# Shaping a nanobody against an Arm DNA-binding domain

The target is an Arm DNA-binding domain-containing protein from Muribaculaceae, possibly just one domain of it: MSKSTLKIRFFLRRNHVYADGTCCIMTRITINGENTNFSSKLNVNPKLWDTKQGKVSGKSKVATELNGLMSDMESSIRQMYFDSTTVRDSRYSLKK

The starting nanobody: EVQLVESGGGLVQAGGSLRLSCVASGIELKDQANAWYRQPPGNERDWVATILGKIVLYADSVKGRFTVSRDNAKNTLYLQMNSLEPEDTATYYCWDVQEKIWGQGTLVTVSS

Backbone model:
């Protein structure tokens, strides 16, 4: 039985800049070496993007709101992944 | 306005099959992550499956029996349910991850 792995990363689609100068924040999900990308439906000024951390820089209202939305999306996906890979323990009713 | 409308529920005998549909308006499903949830009578909503681009995640209880697909031309998410069991009886809901909206649900009843 191979171990299952999950990696979630956010990155900017820098090759497509909107009229207001912002770029789309993309979500990359890797499961067992297989990748898929989809739009987070969030846009940000690329000057505010921290590529190394995969998040918006600083503590502005914009940064706090965008990073919070990204964190919520990541948490939701991680829970679904956990539920998809976990044999249910009968002592706890996540599904039962 | 973004809306999700489920259909295809009904009464089916154990061992049977059903295909549920979730038609979206106000968004294009090709850009979304979408999920199916179900709420058994008298219980909380349980996660069933999620499509994340080309990857689909399934709850352990439905693996091998349920299949999610999406028809982008019809803007429709599907749930193919095979080998149905009475425990699959629930109202089934479509959920959009980015928009955080639910459909109204479609009832599936599996009789023994």
């Amino acid at each position: 039985m191979s171990k299952s792995t999950l990696k979630i990363r956010f990155f900017l689609r820098r090759n497509h800049v909107y009229a207001d100068g912002t770029c789309c924040i993309m979500t990359r999900i890797t499961i067992n070496g297989e990748n898929t990308n989809f739009s987070s439906k969030l846009n940000v000024n690329p000057k505010l993007w921290d590529t190394k951390q995969g998040k918006v820089s600083g503590k502005s209202k914009v940064a706090t709101e965008l990073n919070g939305l990204m964190s919520d999306m990541e948490s939701s996906i991680r829970q679904m992944y956990f539920d998809s890979t976990t044999v249910r323990d009968s002592r706890y009713s996540l599904k039962k | 306005e973004v809306q999700l409308v489920e259909s295809g529920g009904g009464l089916v005998q154990a061992g049977g099959s059903l295909r549920l549909s979730c038609v979206a308006s106000g968004i294009e499903l090709k850009d979304q992550a979408n999920a199916w949830y179900r709420q058994p009578p008298g219980n909380e909503r349980d996660w069933v499956a999620t499509i994340l681009g080309k990857i689909v995640l399934y709850a352990d209880s439905v693996k091998g029996r349920f299949t999610v697909s999406r028809d982008n031309a019809k803007n429709t998410l599907y749930l193919q349910m095979n080998s149905l069991e009475p425990e699959d009886t629930a109202t089934y809901y479509c959920w959009d991850v980015q928009e955080k909206i639910w459909g109204q649900g479609t009832l599936v009843t599996v009789s023994s």

The site pairs target strands carrying I29, I31, T36 and F38 with a helical face carrying M73, I77 and M80, flanked by K41 in a loop. Nothing here is measured: the structures are computed, and each outcome reflects how a prediction rates the variant's interface. Nanobody numbering is sequential. Mutated residues belong to the nanobody, and the residues they touch belong to the target.

## 1. Positions 52, 54 and 100

L52 rests on target I29, F38 and I77, K54 lies against T36, and K100 forms a salt bridge with D72. What follows from L52→V, K54→Y and K100→N?

Predicted binding is far weaker than at the start, with no reliable placement of the nanobody. Asparagine cannot make that salt bridge, but any of the mutations could be responsible.

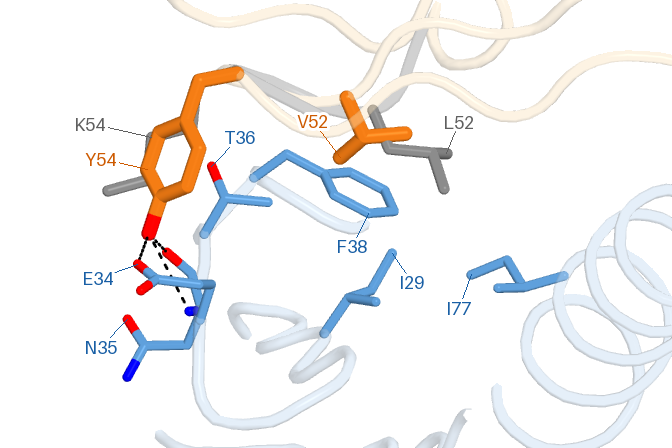
L52→V and K54→Y near target I29, T36 and F38, with old side chains gray, new ones orange and target residues blue. Dashes in these pictures mark polar contacts in a single prediction; the discussion ignores those that don't recur across predictions.

## 2. Positions 30, 56 and 97

K30 and V56 have no lasting contacts, and V97 grazes target M73. Will K30→E, V56→T and V97→L matter?

This variant ranks higher and becomes the best design so far. L97 packs against M73 and I77, while E30 and T56 stay off the target. Leucine's longer reach toward the hydrophobic helix face is the likeliest explanation.

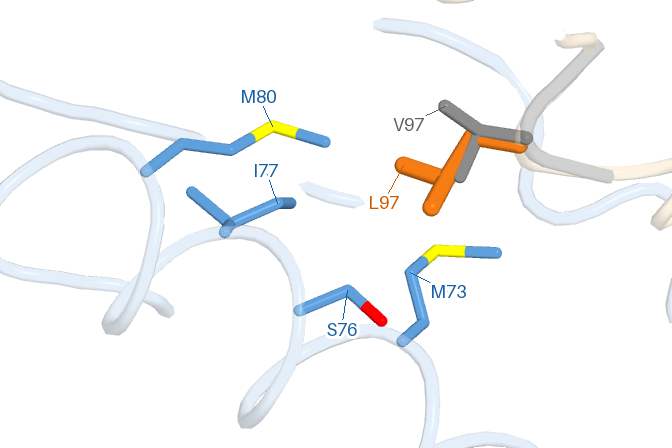
V97→L beside target M73 and I77.

## 3. Positions 32, 52 and 55

Q32 hydrogen-bonds to target K41, L52 now touches I29, and I55 lies along I31 and E34 through T36. How do Q32→Y, L52→V and I55→L fare?

They rank far lower. The nanobody shifts: Y32 meets F38 and M73, V52 meets F38, and L55 keeps the same neighbors. Nanobody A33 leaves F38 and W47 leaves M80, losses that may explain the drop.

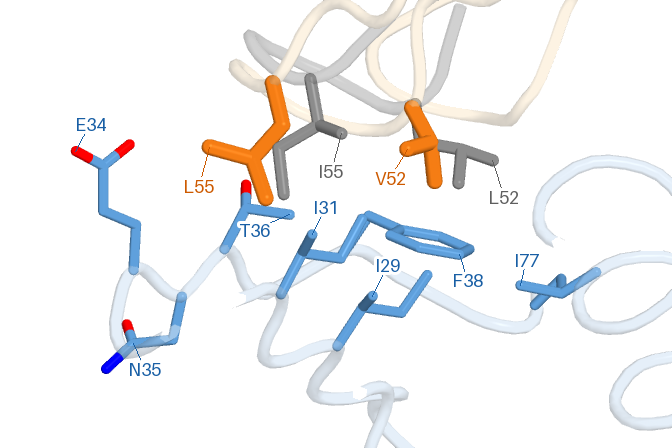
I55→L and L52→V near target I29, I31, T36 and F38.

## 4. Positions 52, 53 and 59

L52 contacts target I29, while G53 and A59 only brush T36 and D83. What happens with L52→K, G53→E and A59→H?

Predicted binding is weaker. The nanobody docks differently, with K52 on M80 and neither E53 nor H59 in steady contact. A charge at 52 may be poorly suited to the hydrophobic surface around I29.

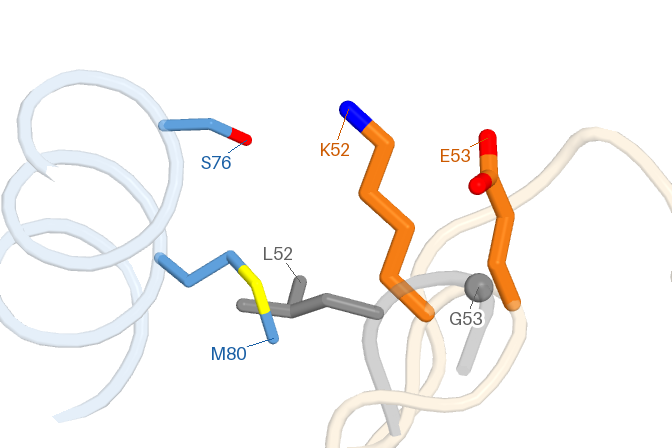
L52→K and G53→E near target S76 and M80, with the earlier nanobody overlaid on the new pose.

## 5. Positions 31, 52 and 53

Nanobody D31 skims target F38, S39 and K41, L52 sits on I29, and G53 grazes T36. Where do D31→W, L52→H and G53→I lead?

The variant ranks much lower and has no dependable pose. Added bulk or polarity at 52 could be the cause, but there are no contacts to check.

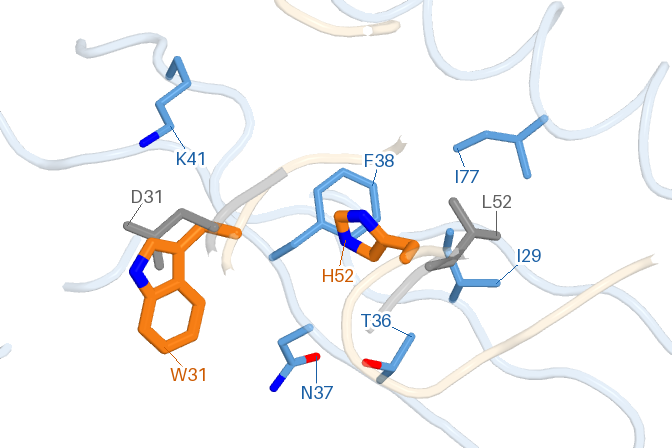
L52→H and D31→W overlaid on the earlier pose, near target I29, F38 and K41.

## 6. Positions 35 and 98

Nanobody A35 just reaches target M80. Q98 lies against F38 and K41 and hydrogen-bonds to the S39 backbone. What do A35→M and Q98→T do?

They weaken predicted binding. M35 packs on M80 and T98 on F38, S40 and K41, but the S39 bond disappears, as does nanobody Q32's bond to K41. The extra packing apparently cannot replace them.

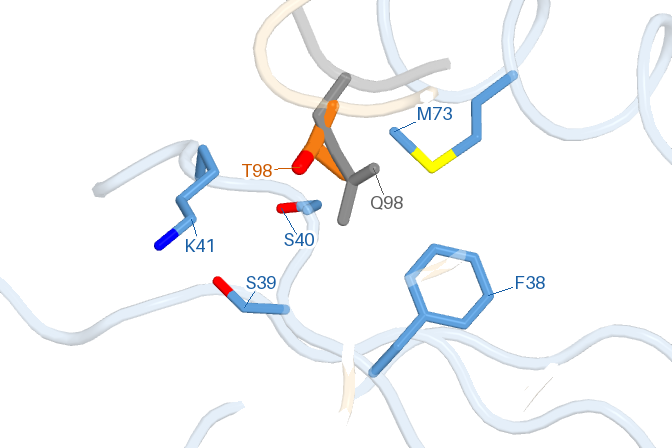
Q98→T beside target F38, S39 and K41.

## 7. Positions 33, 53 and 100

A33 touches target F38, G53 grazes T36, and K100 now only brushes L69 and D72. What about A33→L, G53→E and K100→R?

Predicted binding is stronger, and all three are carried forward. L33 reaches I77 and M80, E53 rests on T36, and R100 on L69. Nanobody Y37 and W95 also meet M80. Fuller coverage of the helix probably helps, though no mutation is isolated.

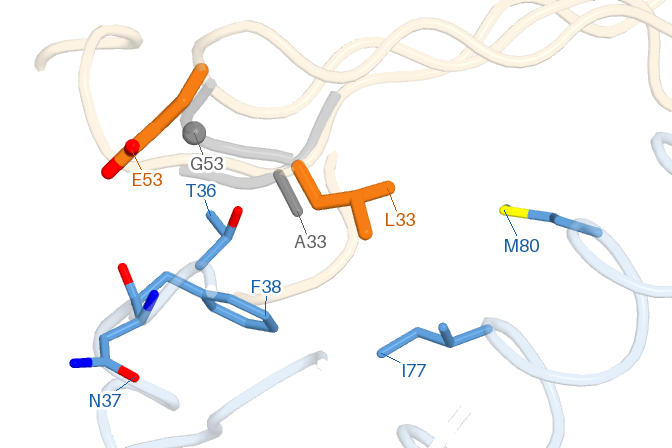
A33→L and G53→E near target T36, I77 and M80.

## 8. Positions 52, 55 and 57

L52 now covers target T36 and F38, I55 covers I31 and T36, and L57 covers M80 and S84. How does the interface respond to L52→F, I55→L and L57→W?

The ranking falls steeply, and no convincing complex emerges. Aromatic rings may be too large for these already occupied spaces.

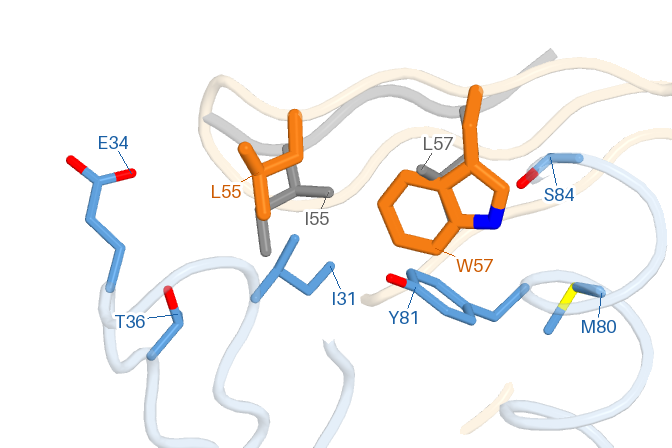
L57→W and I55→L near target I31, T36, M80 and S84.

## 9. Positions 33 and 58

L33 lies on target I77 and M80, and Y58 skims D83 and S84. What comes of L33→P and Y58→D?

Much weaker binding is predicted. P33 touches F38 instead of the helix, D58 grazes S84, and nanobody L52 and I55 lose strand contacts. Proline's short reach and rigid backbone are plausible causes, as is placing a negative charge near target D83.

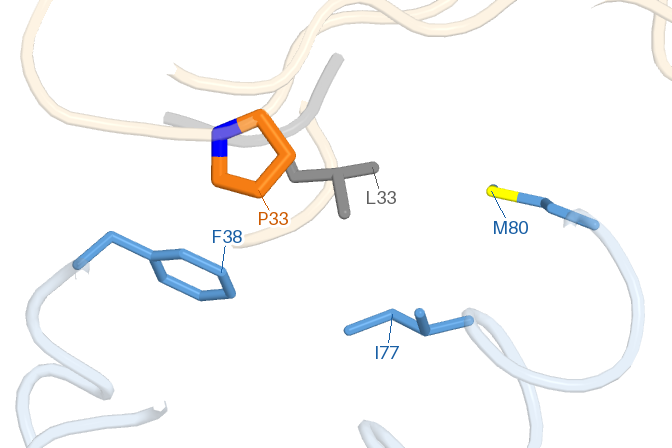
L33→P beside target F38, I77 and M80.

## 10. Positions 50, 52 and 58

T50 packs against target M80, L52 against T36 and F38, and Y58 sits loosely by D83 and S84. Where do T50→S, L52→I and Y58→W rank?

They rank lower. I52 keeps only F38, and W58 merely brushes S84. S50, lacking threonine's methyl group, scarcely reaches M80, and nanobody Y37 loses it too. Thinner packing on that methionine may be the cost.

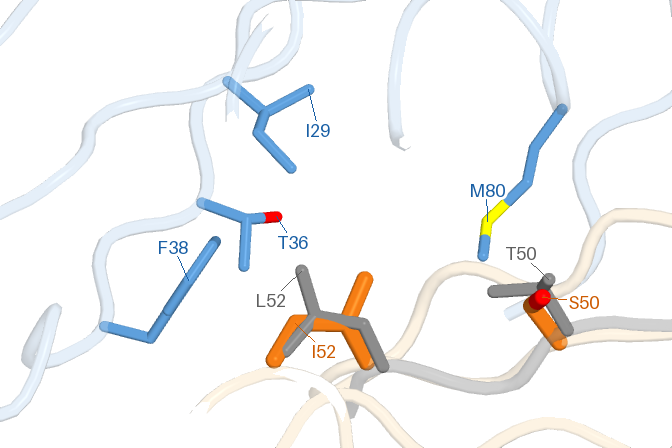
L52→I and T50→S near target T36, F38 and M80.

## 11. Positions 52 and 55

L52 contacts target T36 and F38, and I55 contacts I31 and T36. What do L52→V and I55→L give in this design?

Predicted binding strengthens, making this the best design so far. V52 keeps F38, L55 extends to I29, nanobody L33 adds F38, and nanobody D60 forms a backbone hydrogen bond with D83. A smaller residue at 52 may let its neighbors settle closer. The pair fared badly in variant 3, alongside Q32→Y and before the mutations of variant 7, so context seems to matter.

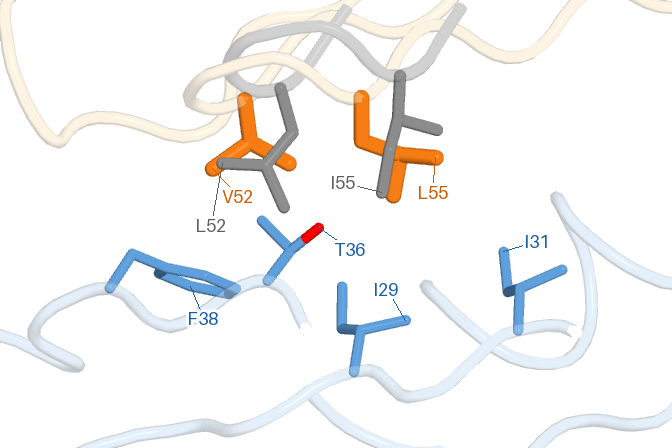
I55→L and L52→V beside target I29, I31, T36 and F38.

## 12. Positions 31, 50 and 57

Nanobody D31 brushes target F38, S39 and K41, T50 rests on M80, and L57 now grazes I31 and S84. How about D31→Y, T50→K and L57→I?

This ranks far lower, without a trustworthy pose. A long, charged lysine against M80 is one suspect.

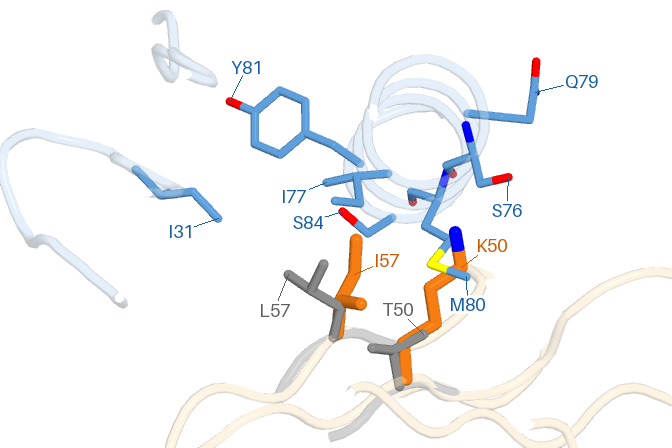
L57→I and T50→K overlaid on the earlier pose, near target I31, M80 and S84.

## 13. Positions 32, 53 and 99

Q32 hydrogen-bonds to target K41, E53 touches T36, and E99 has no steady partner. What is the effect of Q32→Y, E53→Q and E99→L?

Predicted binding is essentially unchanged, so the mutations are not kept. Y32 packs on K41, Q53 stays on T36, and L99 remains free. A new salt bridge from nanobody D31 to K41 may offset the lost hydrogen bond.

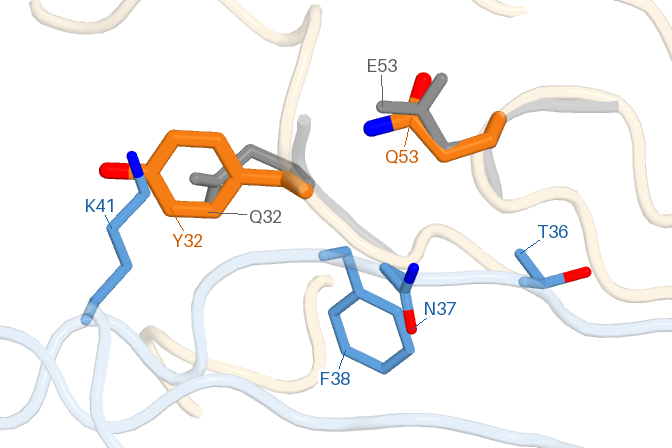
E53→Q and Q32→Y near target T36 and K41.

## 14. Positions 55, 58 and 97

L55 spans target I29, I31 and T36, Y58 skims D83 and S84, and L97 spans F38, M73 and I77. What happens with L55→I, Y58→F and L97→Y?

The variant ranks much lower. I55 loses I29, and F58 remains peripheral. Y97 hydrogen-bonds to the M73 backbone but gives up F38 and I77, while nanobody W95 and R100 lose their helix contacts. Tyrosine probably fits poorly between strand and helix.

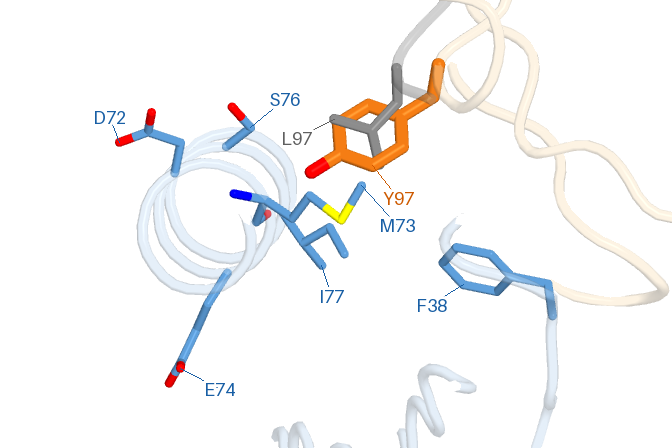
L97→Y beside target F38, M73 and I77.

## 15. Positions 55 and 100

L55 covers target I29, I31 and T36, and R100 lies on L69. What follows from L55→H and R100→W?

Predicted binding drops sharply. H55 trades I29 for E34, and W100 trades L69 for D72. Both exchange a hydrophobic partner for an acidic one, which may loosen the fit.

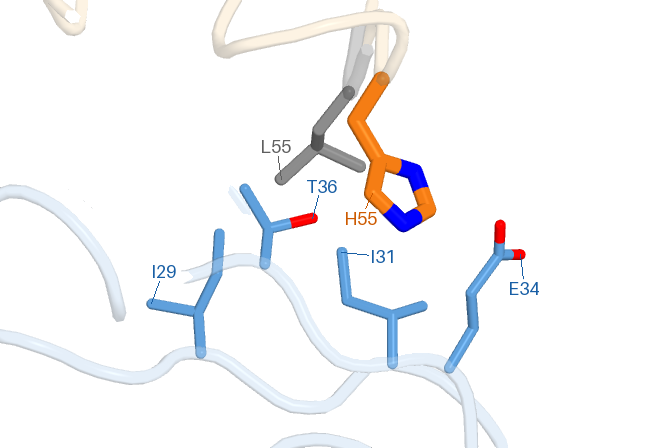
L55→H near target I29, I31, E34 and T36.

## 16. Positions 33, 97 and 100

L33 and L97 together cover target F38, M73, I77 and M80, and R100 touches L69. How do L33→D, L97→A and R100→G compare?

They rank far lower, and the nanobody finds no reliable position. This probably reflects stripping away hydrophobic packing while bringing a charge to the nonpolar center.

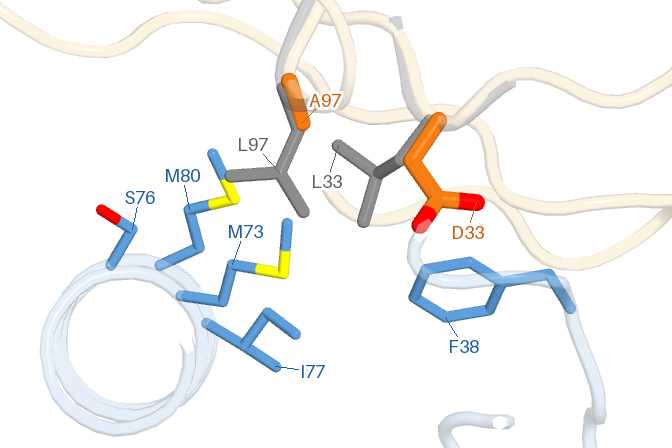
L33→D and L97→A overlaid on the earlier pose, near target F38, M73, I77 and M80.

## 17. Positions 52 and 53

V52 touches target F38, and E53 touches T36. What do V52→M and E53→T bring?

Predicted binding is much weaker. M52 reaches I29, T36 and F38, but T53 only grazes the strand, nanobody L55 loses T36, and nanobody D60 loses its bond to D83. Methionine may gain its contacts by displacing its neighbors.

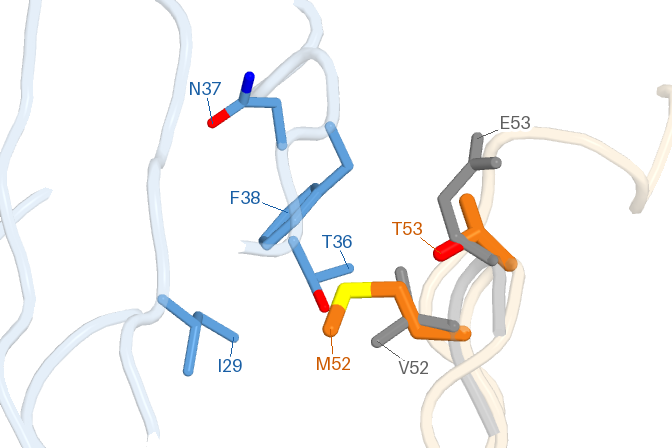
V52→M and E53→T near target I29, T36 and F38.

## What the target wants

Variant 11 is the best overall, ranking far above the start with a confidently predicted interface. It carries K30→E, A33→L, L52→V, G53→E, I55→L, V56→T, V97→L and K100→R.

Its sequence: EVQLVESGGGLVQAGGSLRLSCVASGIELEDQLNAWYRQPPGNERDWVATIVEKLTLYADSVKGRFTVSRDNAKNTLYLQMNSLEPEDTATYYCWDLQERIWGQGTLVTVSS

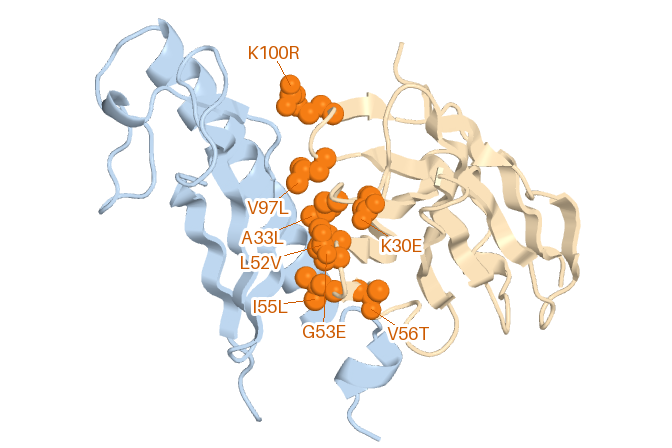
The whole final complex, with the target pale blue, the nanobody pale orange and mutated side chains as orange spheres.

The predictions favor medium-sized aliphatic side chains across the target's hydrophobic center: leucines at nanobody positions 33 and 97 bridging F38 and the helix, and a compact valine at 52 paired with leucine at 55 on the strands. Nanobody W47, T50 and W95 surround target M80.

At the rim, they favor Q98 bonding to the target's S39 backbone, R100 lying on L69, and framework D60 and K63 bonding to the backbone at D83 and S84. Positions 32, 53 and 99 appear to allow some substitution.

They disfavor charges at 33, 50 or 52, aromatic rings at 52, 55 or 97, and shorter side chains at 33, 50, 97 or 98. Because the mutations came in groups, these preferences are inferences, and each may depend on the neighboring residues.